Nanobody variants against non-histone chromosomal protein 6

Target, non-histone chromosomal protein 6 from Fungi incertae sedis: MPKAASGEKKSRRAAKDKNAPKRPLSAYMFFSKDYRERVKTENADATFGQIGKILGEMWRSMGDDQKAPYDKKAKEDKARYEREKNALKA

Starting nanobody (VHH): EVQLVESGGGLVQPGGSLRLSCAASGFTFSDHFMSWVRQAPGKGLEWIGRIYSSGITNYNPSLKSLVTISRDNSKNTLYLQMNSLRAEDTATYYCARTNVITLAFEYWGQGTTVTVSS

The predicted pose of the binder on its target:
Amino acid sequence: MPKAASGEKKSRRAAKDKNAPKRPLSAYMFFSKDYRERVKTENADATFGQIGKILGEMWRSMGDDQKAPYDKKAKEDKARYEREKNALKA
Amino acid sequence: EVQLVESGGGLVQPGGSLRLSCAASGFTFSDHFMSWVRQAPGKGLEWIGRIYSSGITNYNPSLKSLVTISRDNSKNTLYLQMNSLRAEDTATYYCARTNVITLAFEYWGQGTTVTVSS
Repeated sequence: MPKAASGEKKSRRAAKDKNAPKRPLSAYMFFSKDYRERVKTENADATFGQIGKILGEMWRSMGDDQKAPYDKKAKEDKARYEREKNALKA
Repeated sequence: EVQLVESGGGLVQPGGSLRLSCAASGFTFSDHFMSWVRQAPGKGLEWIGRIYSSGITNYNPSLKSLVTISRDNSKNTLYLQMNSLRAEDTATYYCARTNVITLAFEYWGQGTTVTVSS
């Protein structure tokens, strides 16, 4: 009996399968990709960890309207992941 | 209602030090970026520095040796420590809530005046 089937995070697909599709990015990850370089430039002396803290603080302060484009990107990427995953089962 | 109330200004001699306070209310202080800005008589606004929710700071390079920004999130209070003051530091000092994306000043107080004079 398979363990915790293909639900989102509990998938136990073979970890060594190099053909597995890339995991979906979260809305926060899309946001971080857009803003990381600007935050680094604005905070030239900040460590990598401090840059991450600033990005997290920005995200937590953003309103739902400001987050919506990233939520959309994350939804679209999850759909991409599911399509690619289903194509492997076919 | 968002309120920012600066205090601690006054007359100080050249070479002196002063600590300004900014009492914040009407919003979740610990979730917001804050800045200090000043305006000398007859001049435009000059950004002093910004402090992030975690306490990480970023300063105007021309002022960074003279100032230290800190915050106490449990007291909803922002601070500006100024040292080695000169006549050119005479200004009205404002604290401001800073938009996390645009870095624009969303709200600011009425200011507190610092006069550096012998």

The site was a mostly helical target surface, with hydrophobic Tyr35, Ile54, Met58 and Met62 among polar residues such as Arg38, Glu42, Asn43, Glu57 and Ser61. All three binding loops of the nanobody, CDR1 to CDR3, touched it. Residues are numbered sequentially along each chain, not by an antibody scheme.

All structures here were predicted, and all outcomes were computed from them, not measured. Each mutant carried swaps in the nanobody and was built from, and compared with, the reference: the best design up to that point.

Mutant 1 had lysine in place of Tyr52 and tyrosine in place of Ser53, both in CDR2, and the modelled interface deteriorated sharply. Tyr52 had hydrogen-bonded to target Asn43 and rested against target Ile54, while Ser53 had made a backbone hydrogen bond with target Glu57. No reliable pose emerged. Lost ring packing or added bulk could have been responsible.

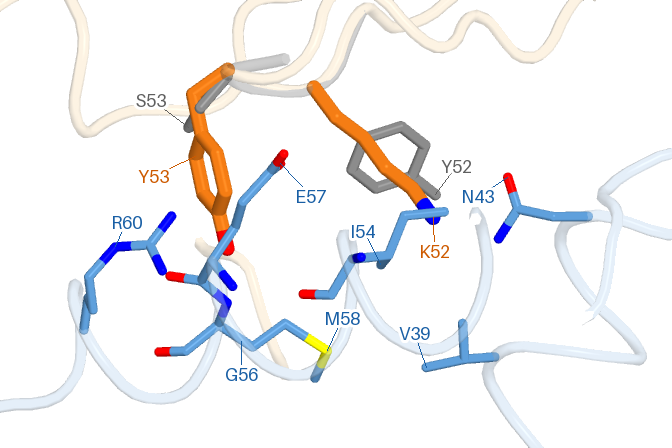
Lys52 and Tyr53 laid onto the earlier pose near target Asn43, Ile54 and Glu57, with old side chains gray, new ones orange and target residues blue. These views use one predicted model apiece and draw its polar contacts as dashes; the description keeps to bonds found in a majority of the models.

With glutamine in place of Ile56 in CDR2 and aspartate in place of Ile101 in CDR3, the modelled interface of mutant 2 deteriorated greatly. Ile56 had lain against target Gln50, Lys53 and Ile54, and Ile101 against target Tyr35 and Met62. The nanobody could no longer be placed with confidence, plausibly because two hydrophobic side chains had become polar.

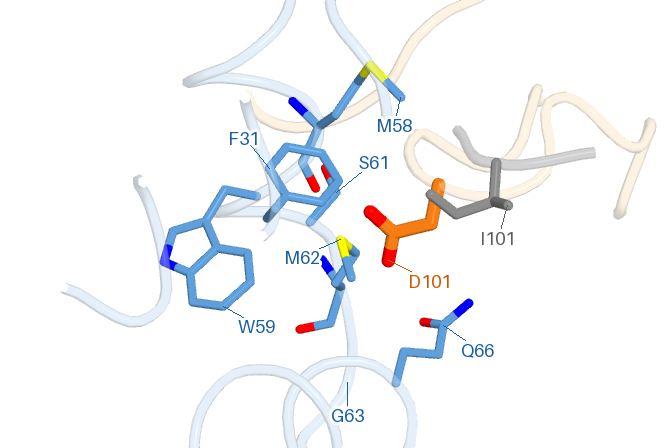
Aspartate in place of Ile101, laid onto the earlier pose near target Met58 and Met62.

Mutant 3 carried only serine in place of Ile101, and the modelled interface deteriorated severely. Besides its packing, Ile101 had formed a backbone hydrogen bond with target Arg38. Serine could in principle keep that bond, yet the pose became uncertain, suggesting that the hydrophobic side chain served as an anchor.

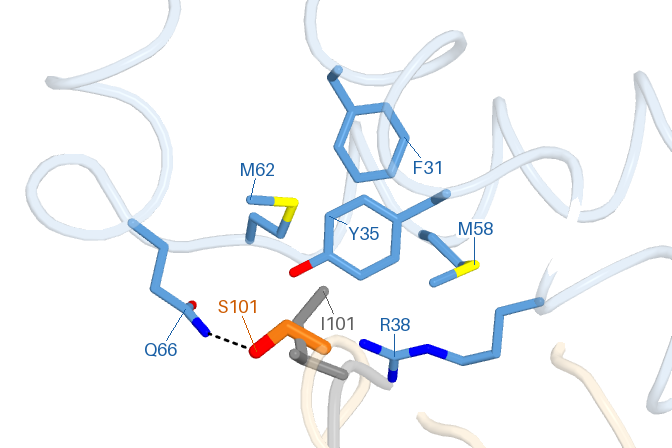
Serine in place of Ile101, with target Tyr35, Arg38 and Met62.

Glutamine in place of Ser54 in CDR2, together with serine in place of Ile101, brought a large deterioration in the modelled interface of mutant 4. Ser54 had touched target Lys53 and hydrogen-bonded to target Glu57. No dependable pose was found. Since the swap at 101 had been so damaging alone, little could be inferred about glutamine.

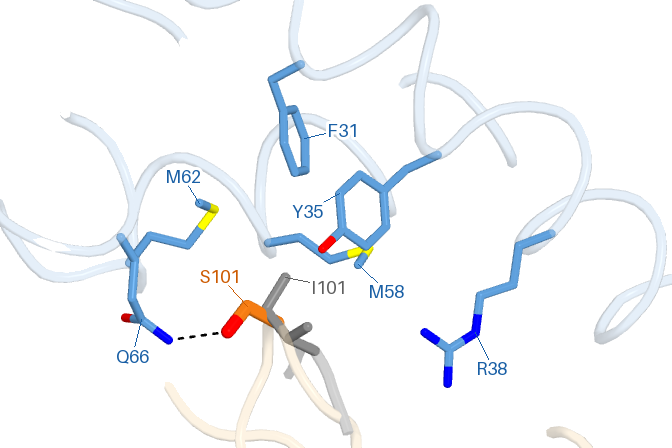
Serine in place of Ile101 in mutant 4, with target Tyr35, Met58 and Met62.

In mutant 5, lysine stood in place of Ser53 and tyrosine in place of Ile101, and the modelled interface deteriorated. The lysine might have paired with target Glu57, and the tyrosine might have covered the hydrophobic patch that isoleucine had occupied, but the placement was too uncertain to show either contact or to separate the swaps.

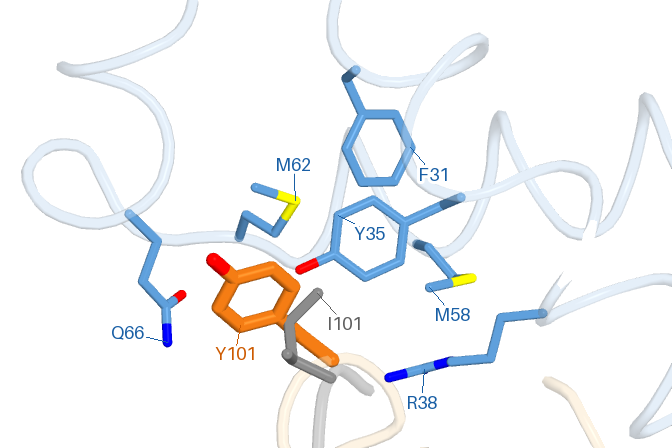
Tyrosine in place of Ile101, with target Tyr35, Arg38 and Met62.

Mutant 6 put tyrosine in place of Leu103 in CDR3, and its modelled interface deteriorated. Leucine had only grazed target Glu42, whereas tyrosine lay against it and formed a hydrogen bond. Meanwhile, nanobody Ser53 lost its packing against target Glu57, so the larger ring may have disturbed the fit elsewhere.

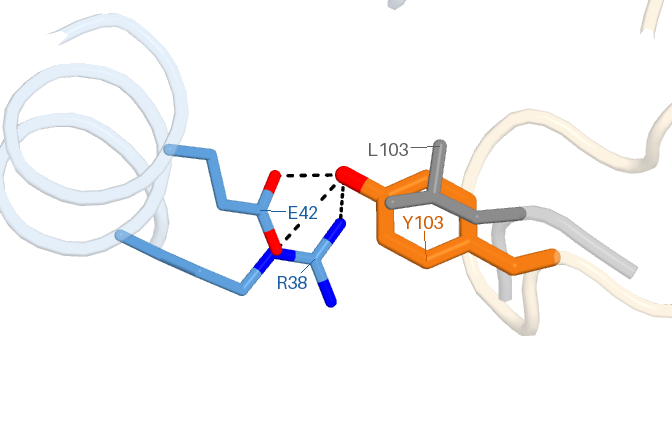
Tyrosine in place of Leu103, with target Arg38 and Glu42.

With glycine in place of Ser54 and serine in place of Val100 in CDR3, the modelled interface of mutant 7 improved. Gly54 gave up a side-chain hydrogen bond to target Glu57 but made backbone bonds with target Lys53 and Glu57. Ser100 kept valine's contact with target Met58 and hydrogen-bonded to target Ser61, which valine had merely touched, although nanobody Asp31 lost its backbone bond to that residue. A small hydroxyl group plausibly suited this partly polar spot, but neither swap was isolated. Both passed into the new reference.

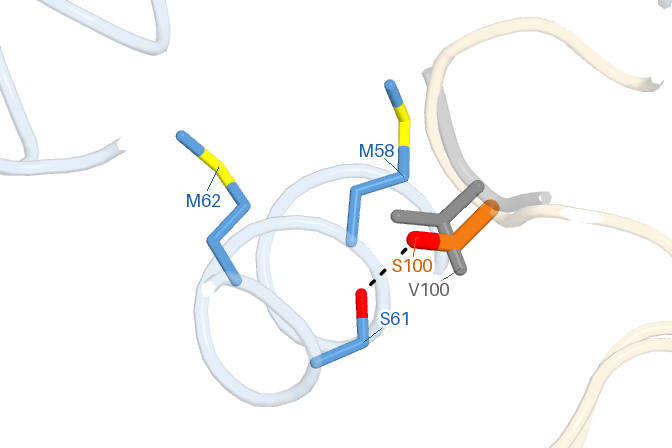
Serine in place of Val100, with target Met58, Ser61 and Met62.

Methionine in place of Tyr52, the only swap in mutant 8, made the modelled interface deteriorate steeply. No convincing pose remained. Methionine is hydrophobic but flexible, and probably could replace neither the flat ring against target Ile54 nor the hydrogen bond to target Asn43.

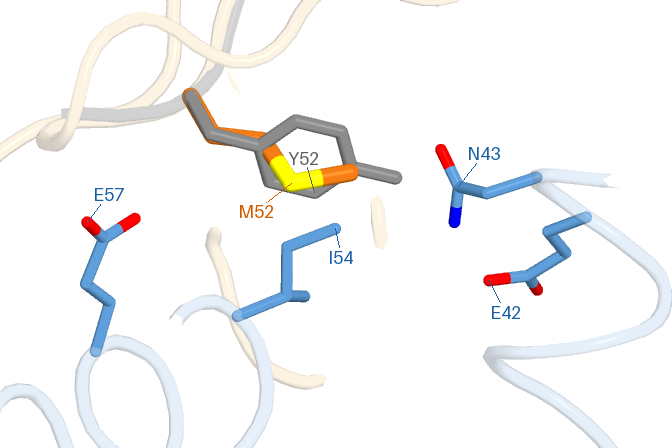
Methionine in place of Tyr52, laid onto the earlier pose near target Asn43 and Ile54.

Mutant 9 combined tryptophan in place of Gly54 with tyrosine in place of Ser100, and the modelled interface deteriorated greatly. The small residues had sat close to target Lys53, Glu57, Met58 and Ser61. Two large rings may have crowded this helical face, though there was no trustworthy pose to confirm it.

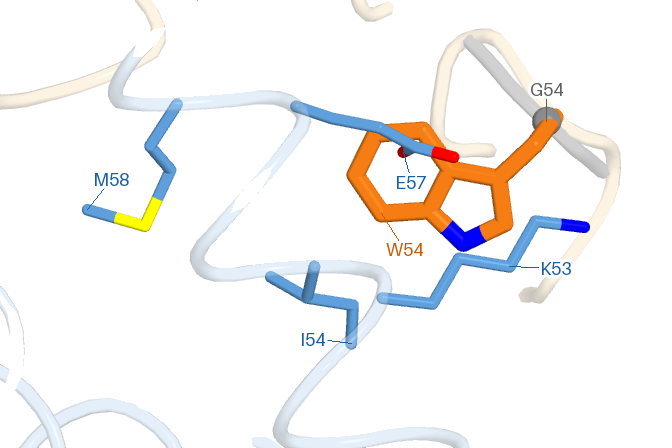
Tryptophan in place of Gly54, laid onto the earlier pose near target Lys53 and Glu57.

Lysine in place of Asn58 in CDR2 and aspartate in place of Ser100 gave mutant 10, whose modelled interface deteriorated sharply. Asn58 had hydrogen-bonded to the backbone of target Glu42, and Ser100 to target Ser61. The pose was left unresolved, perhaps because charged groups are harder to strip of water than the neutral ones they replaced.

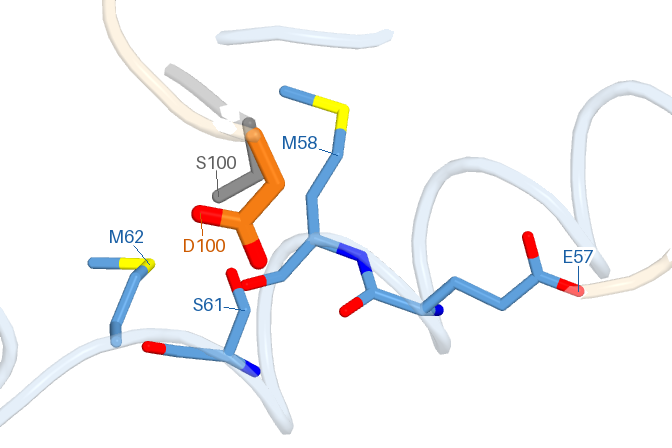
Aspartate in place of Ser100, laid onto the earlier pose near target Met58 and Ser61.

Mutant 11 had arginine in place of Ser53, and the modelled interface was essentially unchanged. Arginine kept the backbone bond with target Glu57, packed against that residue and hydrogen-bonded to target Ser61. However, it brought positive charge near target Arg60, and nanobody Ser100 lost its bond to target Ser61. Gains and losses seemed to cancel, and the swap was not kept.

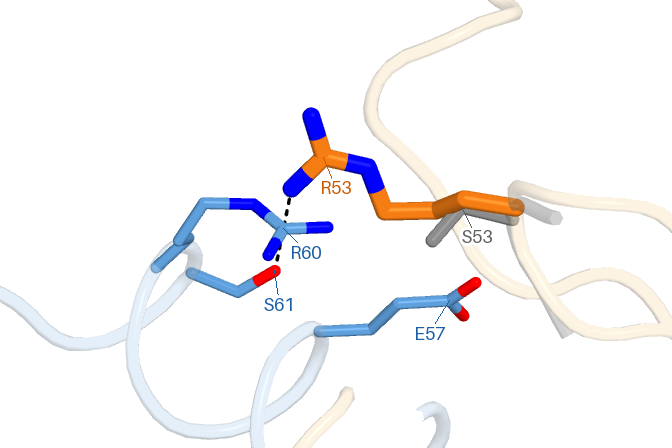
Arginine in place of Ser53, with target Glu57, Arg60 and Ser61.

With phenylalanine in place of Tyr52, the modelled interface of mutant 12 deteriorated severely. Only a hydroxyl group had been removed, yet the nanobody no longer had a well-defined placement. This pointed to the hydrogen bond with target Asn43 as important, beyond any packing that the ring supplied.

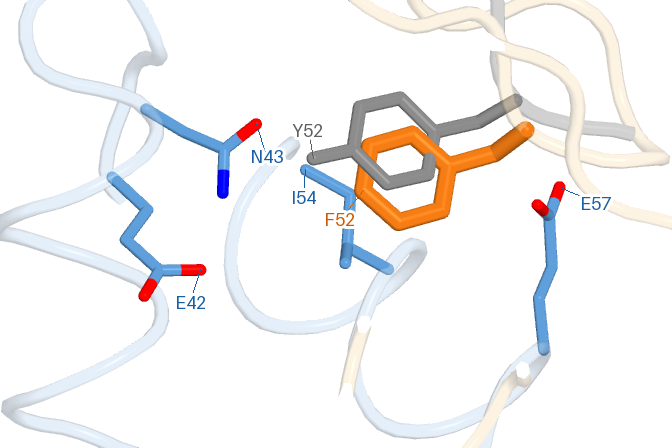
Phenylalanine in place of Tyr52, with target Asn43 and Ile54.

Mutant 13 carried arginine in place of Asp31 in CDR1 and serine in place of Gly54, and the modelled interface deteriorated. Neither residue at 31 touched the target consistently. Ser54 regained its side-chain bond to target Glu57 and exchanged the backbone bond with target Lys53 for packing. These contacts did not explain the decline.

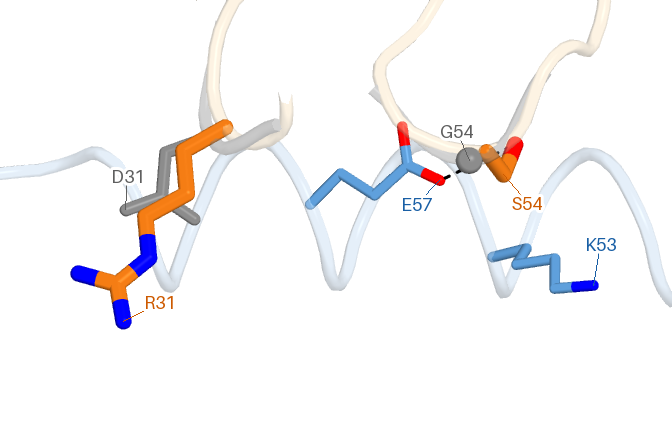
Serine in place of Gly54 and arginine in place of Asp31, with target Lys53 and Glu57.

Proline in place of Ser100 left the modelled interface of mutant 14 about level. Proline rested against target Ser61, without serine's hydrogen bond or its contact with target Met58. A compact side chain apparently could manage here without that bond. The reference retained serine.

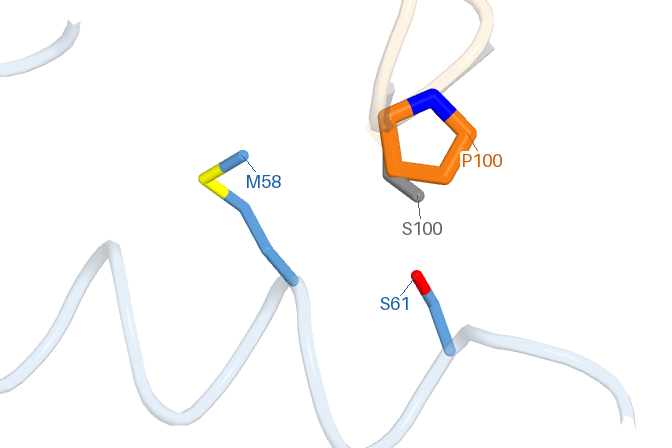
Proline in place of Ser100, with target Met58 and Ser61.

In mutant 15, with phenylalanine in place of Ser100 and threonine in place of Ile101, the modelled interface deteriorated greatly. Phe100 touched only target Ser61 and made no hydrogen bond. Ile101 had reached target Tyr35, Arg38, Met58 and Met62, but threonine kept only the first. A new bond from nanobody Arg50 to the backbone of target Glu42 apparently could not offset the lost methionine contacts.

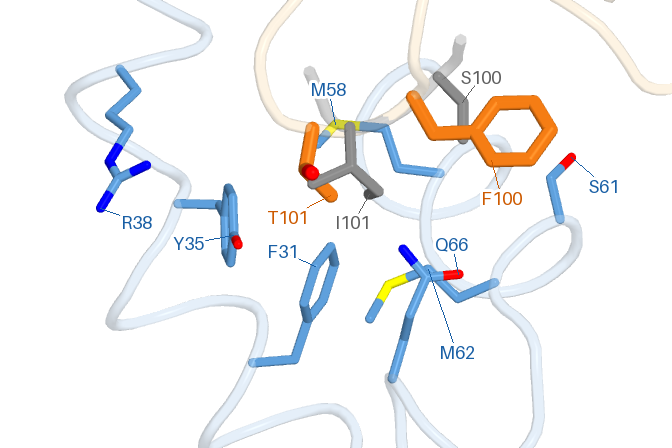
Threonine in place of Ile101 and phenylalanine in place of Ser100, with target Tyr35, Met58, Ser61 and Met62.

Mutant 16 put valine in place of Ser53, and the modelled interface improved. Valine preserved the backbone bond with target Glu57 and added packing against it, while nanobody Asn58 gained contact with target Asn43. The short branched side chain probably fitted against the glutamate's carbon atoms without bringing charge near target Arg60. This mutant became the reference.

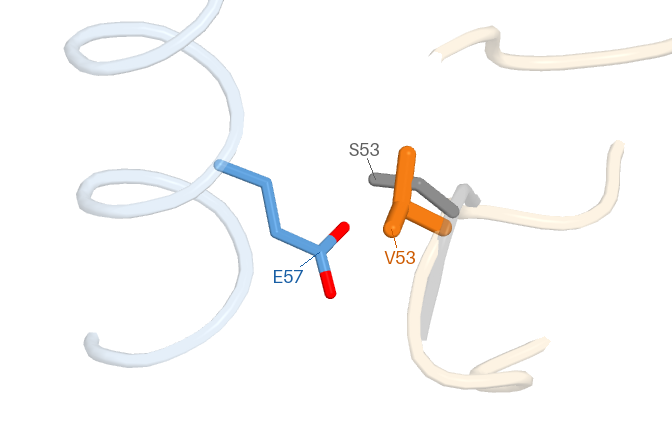
Valine in place of Ser53, with target Glu57.

Tryptophan in place of Phe33 in CDR1 and serine in place of Gly54 together improved the modelled interface in mutant 17. Tryptophan kept phenylalanine's packing on target Glu57 and Met58 and extended it to target Ile54. Both new side chains hydrogen-bonded to target Glu57. Elsewhere, nanobody Ser100 picked up packing against target Met58, and Asn58 lost its packing against target Asn43. The larger ring with its NH donor was a plausible source of the gain, but was not tested alone. Both swaps entered the reference.

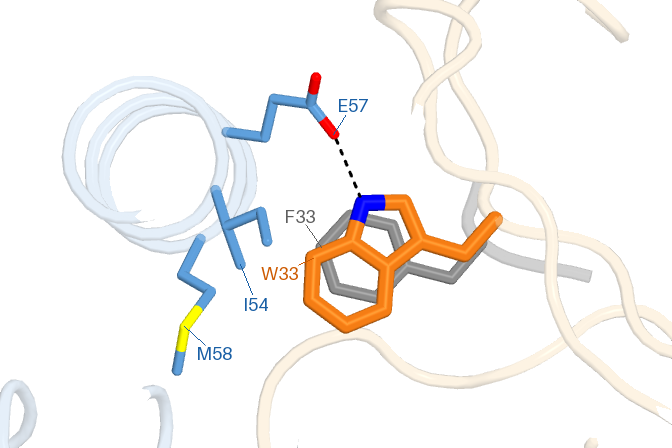
Tryptophan in place of Phe33, with target Ile54, Glu57 and Met58.

Mutant 18 had methionine in place of Ser54 and tyrosine in place of Asn58, and its modelled interface deteriorated sharply. Methionine lay against target Glu57, keeping the backbone bond but losing the side-chain one. Tyrosine spread over target Glu42, Asn43 and Asp45, without asparagine's hydrogen bonds to the first two. Packing seemed a poor substitute for hydrogen bonding on these polar patches.

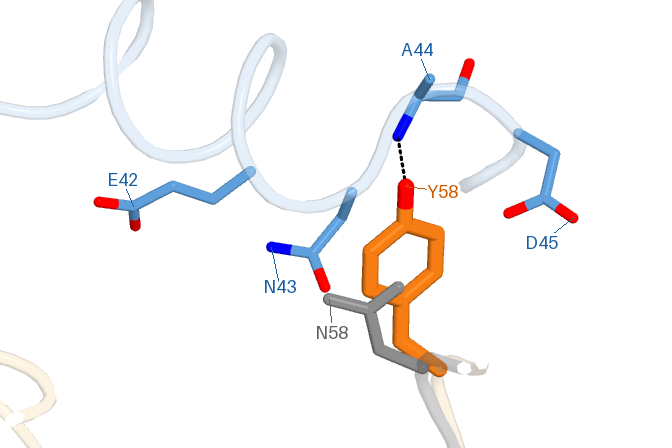
Tyrosine in place of Asn58, with target Glu42, Asn43 and Asp45.

With aspartate in place of Ser100, the modelled interface of mutant 19 deteriorated. Like serine, aspartate touched target Met58 and hydrogen-bonded to target Ser61, so the contacts did not account for the difference. A negative charge beside the hydrophobic methionine, and near target Glu57, may have been the cost.

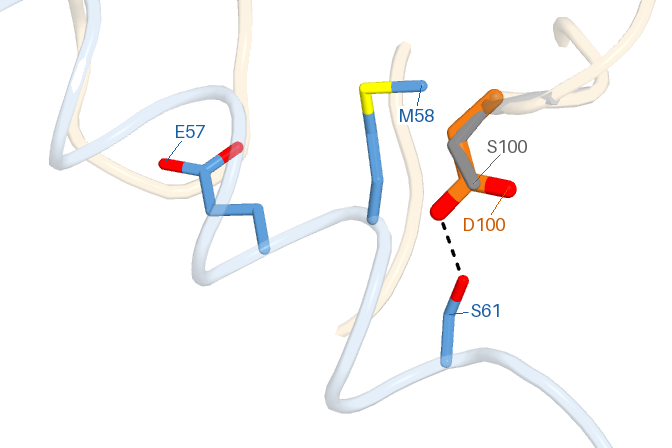
Aspartate in place of Ser100, with target Glu57, Met58 and Ser61.

The best design overall was mutant 17, which differed from the start by Trp33, Val53 and Ser100, position 54 having returned to serine. Its modelled interface was greatly improved over the start and was predicted with confidence.

Final sequence: EVQLVESGGGLVQPGGSLRLSCAASGFTFSDHWMSWVRQAPGKGLEWIGRIYVSGITNYNPSLKSLVTISRDNSKNTLYLQMNSLRAEDTATYYCARTNSITLAFEYWGQGTTVTVSS

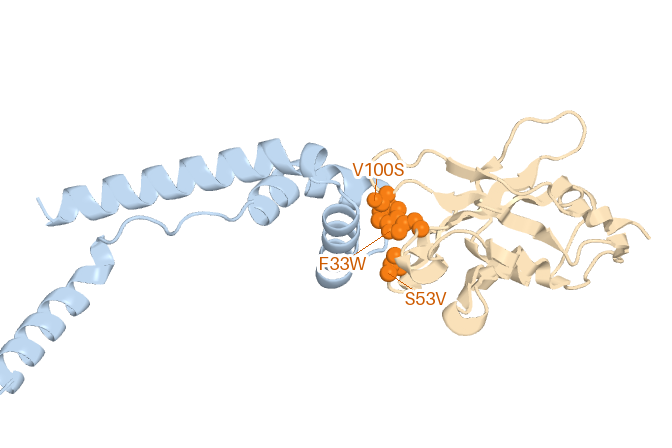
The whole final complex, with the target pale blue, the nanobody pale orange and side chains that differ from the start as orange spheres.

The predictions favored a binder anchored by tyrosine at 52, hydrogen-bonded to target Asn43 and resting on target Ile54, and by isoleucine at 101, set against target Met58 and Met62. Around target Glu57 they favored tryptophan at 33, a compact valine at 53 and a small residue at 54, either glycine or, alongside the tryptophan, serine. Position 100 did best with a small uncharged side chain, serine or proline, beside target Ser61. In the best design, nanobody Ile56 added packing, Asn58 hydrogen-bonded to target Glu42 and Asn43, and framework Lys64 formed a salt bridge with target Asp45.

The predictions disfavored replacing the binder's Tyr52, even with phenylalanine, as well as a small polar residue at 101, a negative charge at 100 and tyrosine at 103. Bulky side chains at 54, 58 and 100 also fared poorly, though they were seen only in paired swaps.